User: A loop glutamate stands out on this target, a transcriptional repressor from Periweissella, because the starting minibinder meets both its backbone and its charged side chain.

The target sequence is MTTQNNEILNEALDFLRQEGLRITQQRTVILKYLIEKRNHPTAEMIFTDIKSECDGMSLATVYNTLELFVKNKLVIEIAAPDEKQHFDYFAHPHYHVICTNCGKIEDVFDYSFTAIETDAAKKTGYQISHSLMEVYGLCPDCQKLLNQAAPLH

The starting binder is NMTDDAYRFYYQIKGRWMARKEMVFSLLAFMKRNGANEKLLKRYKINKRKYLKIAPIYEAALKYFEEYRKTGSRKIYEILKELYEKAERAR

The two are predicted to dock like this:
């Protein structure tokens, strides 16, 4: 685990403690996996990959933990055409582009939500906590497959 | 085990519901923005049919899964299993 990933993990654990949540070995192992892998895993992938590392790990525990992380805005849930839930740790500003045909998920980093958050605060008077963005479309390969169909009459 | 299988039944149904809902919306929005063609319309109609099949199954599964988490009832486990099998037949 890199020094940066370890710092991210400790900050996330501190946030959960501040929210009054108990830190368990099982919750820590799942959170560490999400921070380290950055592969948009399904819950089944997480369970399969970590079950030998943590005694008593069950799929139920993985799902309950992911729900807890999503509720607390540490993790986002991504809908994809494979009809499975994919999860991603939200450590720094970025967004996802999802192909609605093949399910490819691409991270777009170095994006700032400051402009949209400033506009939202100005128009509503809210104190802004964070922003999430998923962009859906067709990847270039799927465009070739689908846009080559005959035009409608 | 029974608990893990109940979670699999529910979350696989939920995942299908989530995906089909988003894909229907995304295809419709894409065609409104970029124009339709016969492949895009065919895919939209297929996805819409799949969504309409899974939506009532998901609604039932959510209700029974909430009760399963409270009780651990074998009767409710069997209902979730039946809902999952219905979802598999409706793929």
């Amino acid at each position: 685990m890199t020094t940066q990933n370890n710092e991210i993990l400790n900050e996330a654990l501190d946030f959960l403690r501040q929210e009054g949540l108990r830190i368990t070995q099982q919750r820590t192992v799942i959170l560490k996996y999400l921070i380290e892998k950055r592969n948009h895993p399904t819950a089944e992938m997480i369970f399969t990959d970590i079950k030998s590392e943590c005694d008593g790990m069950s799929l139920a525990t993985v799902y309950n933990t992911l729900e807890l992380f999503v509720k607390n805005k540490l993790v986002i849930e991504i809908a994809a055409p494979d009809e499975k839930q994919h999860f991603d740790y939200f450590a720094h500003p970025h967004y996802h582009v999802i192909c609605t045909n093949c399910g490819k998920i691409e991270d777009v980093f170095d994006y700032s939500f400051t402009a949209i958050e400033t506009d939202a605060a100005k128009k509503t008077g809210y104190q802004i906590s964070h922003s999430l963005m998923e962009v859906y479309g067709l990847c270039p390969d799927c465009q070739k497959l689908l846009n080559q169909a005959a035009p409608l009459h | 085990n029974m608990t893990d299988d109940a979670y699999r039944f529910y979350y696989q149904i939920k995942g299908r519901w989530m995906a089909r809902k988003e894909m229907v919306f995304s295809l419709l929005a894409f065609m409104k923005r970029n124009g339709a063609n016969e492949k895009l319309l065919k895919r939209y109609k297929i996805n819409k049919r799949k969504y309409l099949k899974i939506a009532p199954i998901y609604e039932a599964a959510l209700k029974y899964f909430e009760e399963y988490r409270k009780t651990g009832s074998r009767k409710i486990y069997e209902i979730l299993k039946e809902l999952y099998e219905k979802a598999e037949r409706a793929r």

How do they fit together?

Expert: The binder's first helix runs from target L59 and Y63, past that glutamate, E83, to Y136. All structures and outcomes here are computed, so experiments might show something different.

User: Trial 1 is M23->L + M31->I + R69->K. In helix 1, M23 rests on target P81 and T100 while M31 has no lasting contact; in helix 2, R69 bonds to target N64 and E67. What happens?

Expert: Predicted binding is about the same, so the start remains the incumbent, the best design so far. L23 only grazes target T100, and K69 keeps the salt bridge to target E67 without the hydrogen bond. Retaining the charge may be enough.

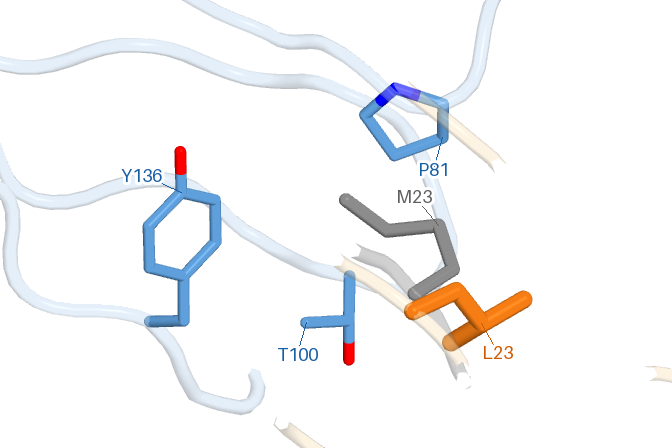
M23->L near target P81, T100 and Y136, with the old side chain gray, the new one orange and target residues blue. Only one of the repeated predictions is pictured each time, with dashes for its possible hydrogen bonds; a bond that most other predictions lack is treated as absent in the text.

User: Trial 2 is N37->Y + E38->V. Loop residue N37 hydrogen-bonds to the backbone of target L146, and E38 brushes target A150 and L152.

Expert: The predicted effect is neutral. Y37 and V38 lie against target P151 and L152 respectively, while binder K39 loses its bond to the target backbone. Added packing may offset the lost hydrogen bonds.

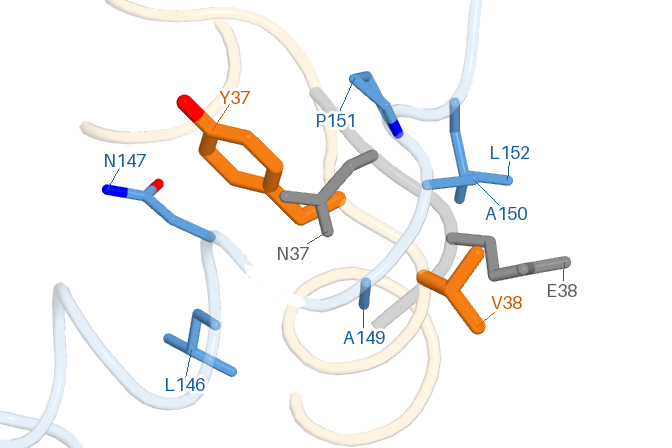
N37->Y + E38->V beside target L146, A150, P151 and L152.

User: What about trial 3, Y7->Q + Q12->F, in helix 1? Y7 sits against target A60, Y63 and N64, hydrogen-bonding to the last, and Q12 skims target E44 and E83.

Expert: This is a far poorer predicted binder, with no reliable placement on the target. Glutamine probably cannot replace the ring's broad packing surface, though the new phenylalanine may share the blame.

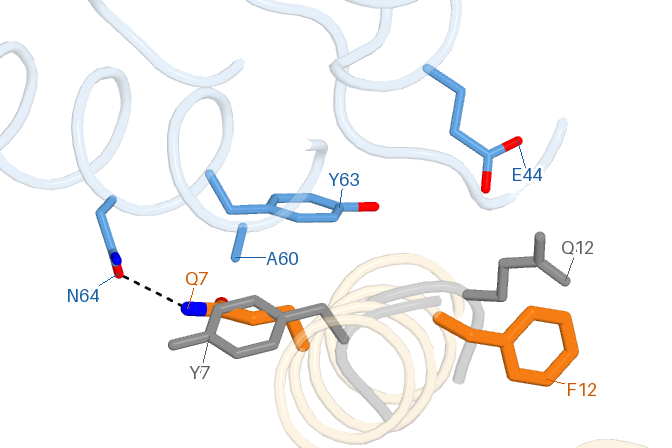
Y7->Q + Q12->F with target E44, A60, Y63 and N64.

User: Trial 4 is M18->E + M23->L + A87->V. M18 nestles among target E77, A79 and Q85, M23 meets target P81 and T100, and A87, in helix 3, has no regular partner.

Expert: The predicted effect is negative, and the binding geometry becomes uncertain. Replacing a nonpolar side chain with an acid beside target E77 plausibly causes repulsion, but that edit is not tested alone.

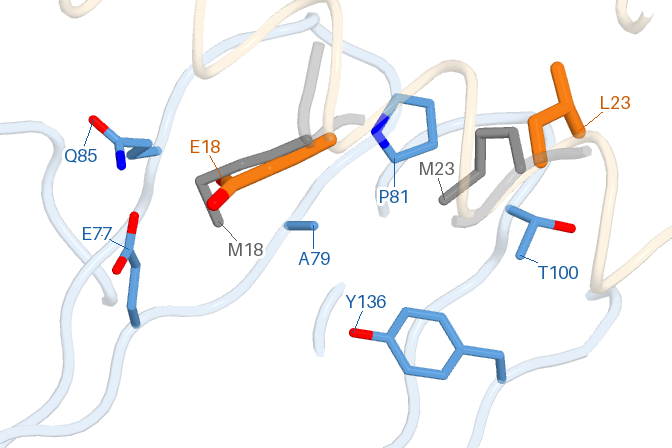
M18->E + M23->L among target E77, A79, P81, Q85 and T100.

User: Trial 5 reverses charges with E38->R + K86->E. E38, in helix 2, lightly touches target A150 and L152; K86, in helix 3, makes no sustained contact.

Expert: The prediction hardly moves. Neither new residue engages the target steadily, which suggests that charge matters little at these positions.

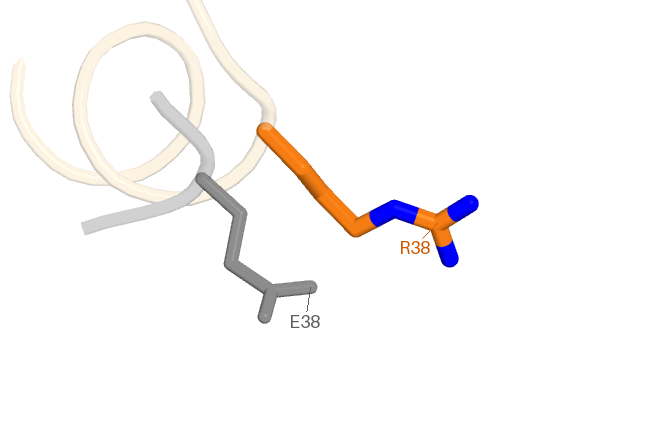
E38->R, with the old binder laid onto the new pose and no target residue close enough to draw.

User: Trial 6 is G15->L + F30->I, both in helix 1. G15 just reaches target E83, K84 and Q85, and F30 leans on target L138.

Expert: The predicted effect is strongly negative, and no trustworthy pose emerges. Glycine may let the helix approach the target loop where leucine would collide, although a cost from isoleucine cannot be excluded.

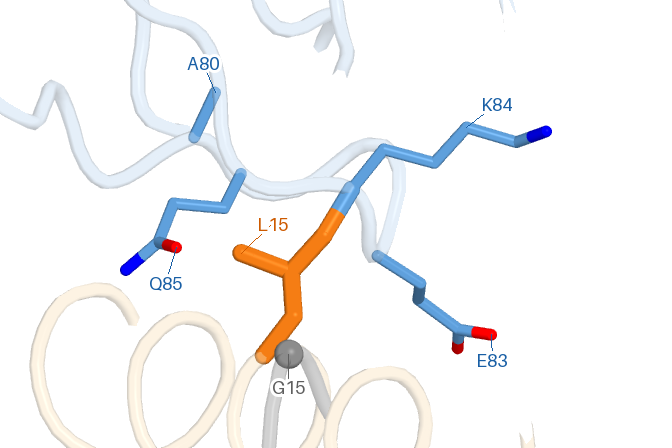
G15->L facing target A80, E83, K84 and Q85.

User: And trial 7, Y11->Q + G15->H? Y11 lies against target Y63 and hydrogen-bonds to target E67, while G15 grazes that same loop.

Expert: It is a much poorer predicted binder, again without a dependable pose. Both variants that enlarge position 15 fare badly, consistent with crowding, but each also removes an aromatic contact elsewhere.

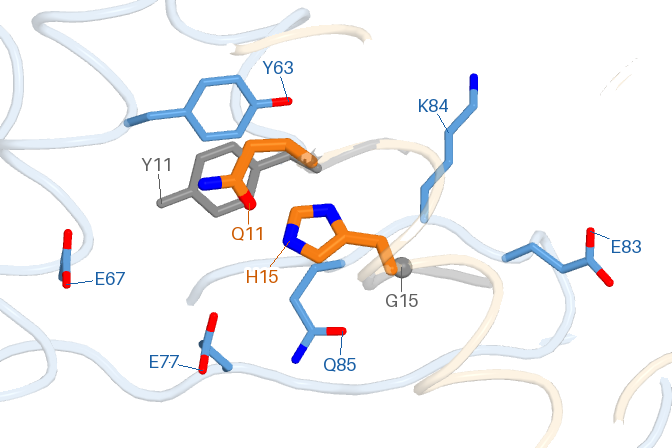
Y11->Q + G15->H near target Y63, E67, E83 and Q85.

User: Trial 8 is A36->G + R91->H. These binder loop residues make glancing contact with target L152 and E83 respectively.

Expert: Predicted binding is essentially unchanged. G36 gains a backbone hydrogen bond to target L152, binder E38 gains one to target A150, and H91 still only brushes target E83. Extra bonds at this edge seem to add little.

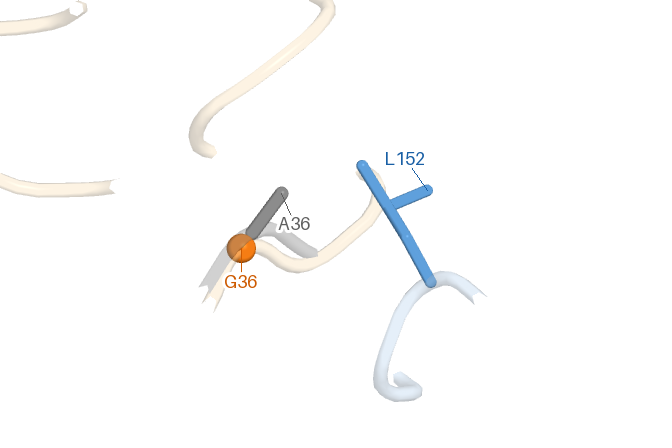
A36->G next to target L152.

User: Trial 9 is F30->N + R69->L. F30 contacts target L138, and R69 has its hydrogen bond to target N64 and salt bridge to target E67.

Expert: The result is a poorer predicted binder. N30 scarcely reaches target L138 and L69 disengages, although binder Q12 gains a hydrogen bond to target E44. The lost salt bridge, which lysine preserves in trial 1, is a plausible cause, but lost packing may contribute.

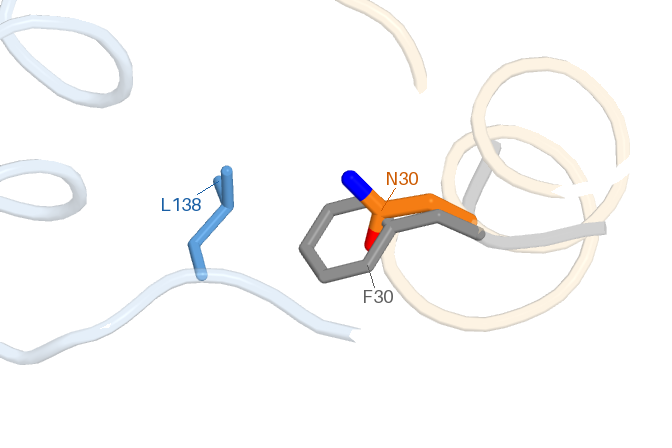
F30->N beside target L138.

User: Trial 10 is Y7->K + S26->T + R69->N. Y7 covers target A60, Y63 and N64, S26 touches target T100, and R69 pairs with target N64 and E67.

Expert: There is a large negative predicted effect, and the new contacts cannot be read reliably. Both replacements of Y7 accompany steep declines, pointing to a need for its ring, though this trial also removes the charge at 69.

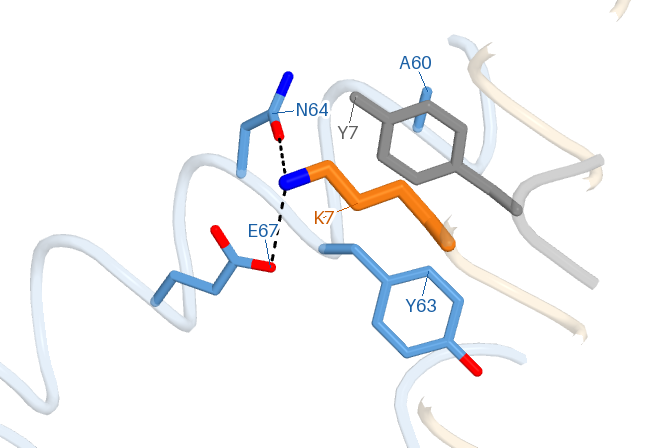
Y7->K with target A60, Y63, N64 and E67.

User: Trial 11 is Y11->H + K50->R. Y11 meets target Y63 and E67, while K50, in helix 2, has no stable partner on the target.

Expert: This is a better predicted binder and becomes the incumbent. H11 stays against target Y63 and hydrogen-bonds to target Q85 instead of E67. R50 forms a salt bridge with target E83, while binder R43 loses its bond to target N101. The compact polar ring, arginine's longer reach, or both could explain the gain.

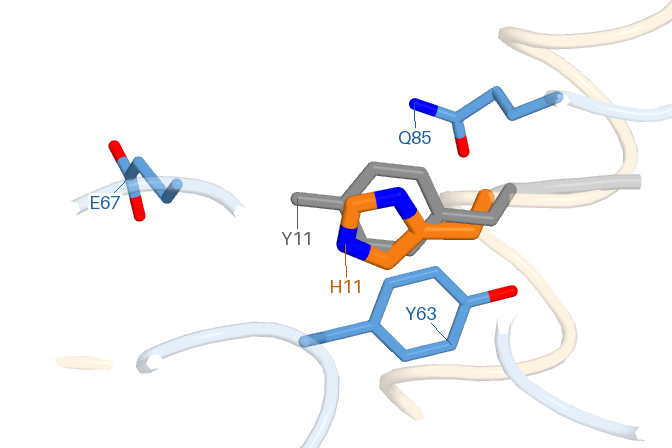
Y11->H among target Y63, E67 and Q85.

User: Trial 12 adds F30->Y + R43->Q to that incumbent. F30 rests on target L138, and R43, in helix 2, now only skims target T100 and N101.

Expert: The predicted effect is positive, and both edits carry forward. Neither new side chain holds a contact with the target, so the contacts do not explain the improvement.

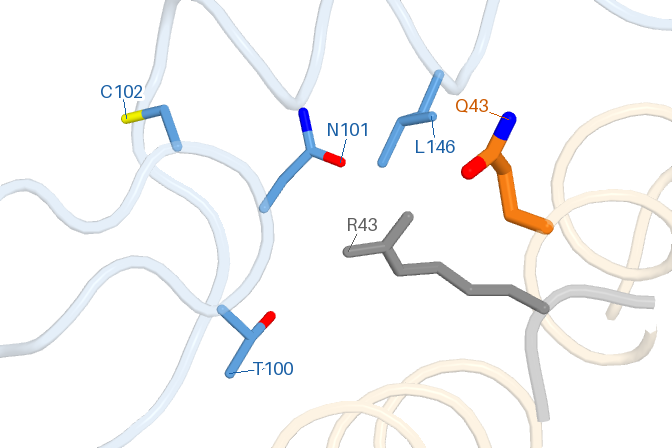
R43->Q near target T100, N101, C102 and L146.

User: Trial 13 is R16->K + E22->Q + Q43->R. In helix 1, R16 holds target E83 through packing, a backbone hydrogen bond and a salt bridge, and E22 lies on target A79 and Y136. Q43 has no lasting contact.

Expert: Predicted binding stays level, and the incumbent stands. K16 preserves those interactions with target E83, Q22 packs against target Y136 alone, and R43 finds no steady partner. Lysine appears to be an adequate substitute because it keeps the positive charge.

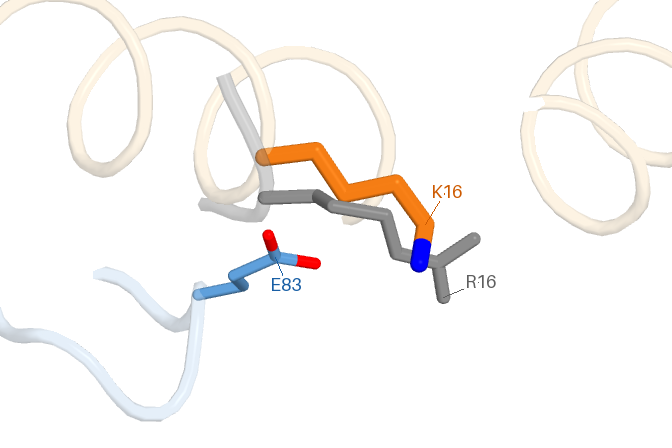
R16->K beside target E83.

User: Trial 14 is R16->K + E22->Q + M23->E. R16 and E22 start with those same contacts, and M23 touches target T100.

Expert: A better predicted binder results, and it is the new incumbent. K16 still holds target E83, while Q22 lies on target A79 and Y136 and hydrogen-bonds to the tyrosine. E23 has no persistent contact, and binder M18 gains packing against target E77. The helix may settle more favorably, but this variant differs from trial 13 at both 23 and 43, so M23->E cannot take sole credit.

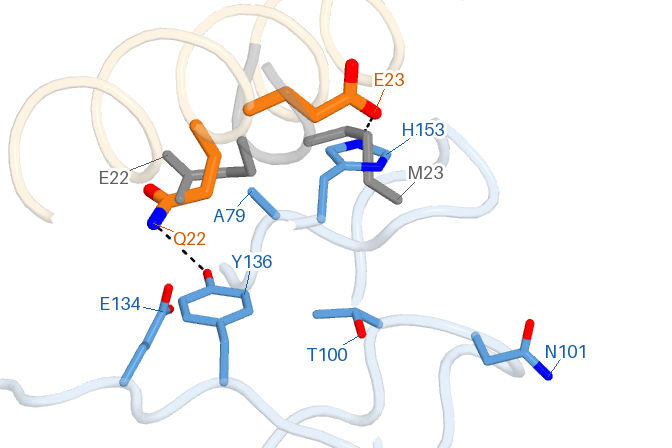
E22->Q + M23->E near target A79, T100, E134 and Y136.

User: Trial 15 is H11->V + K16->N. H11 contacts target Y63 and Q85, and K16 engages both the backbone and side chain of target E83.

Expert: The predicted effect is sharply negative, so neither edit is kept. V11 retains target Y63 but loses Q85, and N16 hardly reaches target E83. Binder R50 loses its salt bridge, and M18 its contact with target E77. Binder Y10 and F65 now touch target Y63, while binder E66 comes near the like-charged target E67. Removing the polar ring and the positive charge together probably loosens the hold on the target loop.

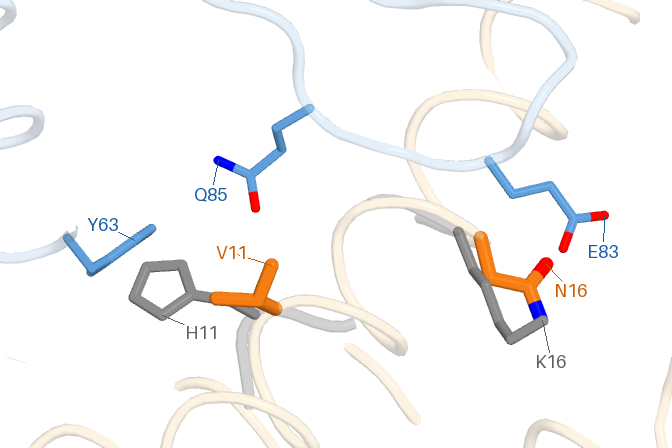
H11->V + K16->N with target Y63, E83 and Q85.

User: Which design ranks highest overall?

Expert: The trial 14 design, a far better predicted binder than the start, with a confidently modelled interface. It carries Y11->H + R16->K + E22->Q + M23->E + F30->Y + R43->Q + K50->R.

Its sequence is NMTDDAYRFYHQIKGKWMARKQEVFSLLAYMKRNGANEKLLKQYKINKRRYLKIAPIYEAALKYFEEYRKTGSRKIYEILKELYEKAERAR

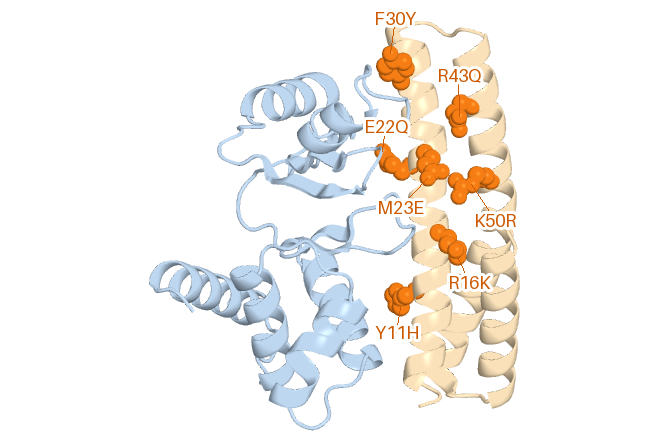
The whole final complex, with the target pale blue, the binder pale orange and side chains that differ from the start as orange spheres.

User: What does this target want from a binder?

Expert: The predictions favor positive side chains around target E83, supplied by binder K16, R20 and R50, with either lysine or arginine suiting position 16. Along helix 1 they favor tyrosine at 7 against target A60, Y63 and N64, a polar ring at 11 between target Y63 and Q85, glycine at 15, a nonpolar side chain at 18, and a hydrogen-bonding partner for target Y136 at 22.

Binder R8, K14 and R69 complement target E44, E77 and E67 respectively, and binder D4 bonds to the backbone of target L59 and A60, though of these only position 69 is varied. Binder positions 36 to 38 appear tolerant.

Because the edits come in groups, the cautions are inferences: avoid losing the rings at 7 and 11, adding bulk at 15, placing an acid at 18, or removing the positive charge at 16 or 69.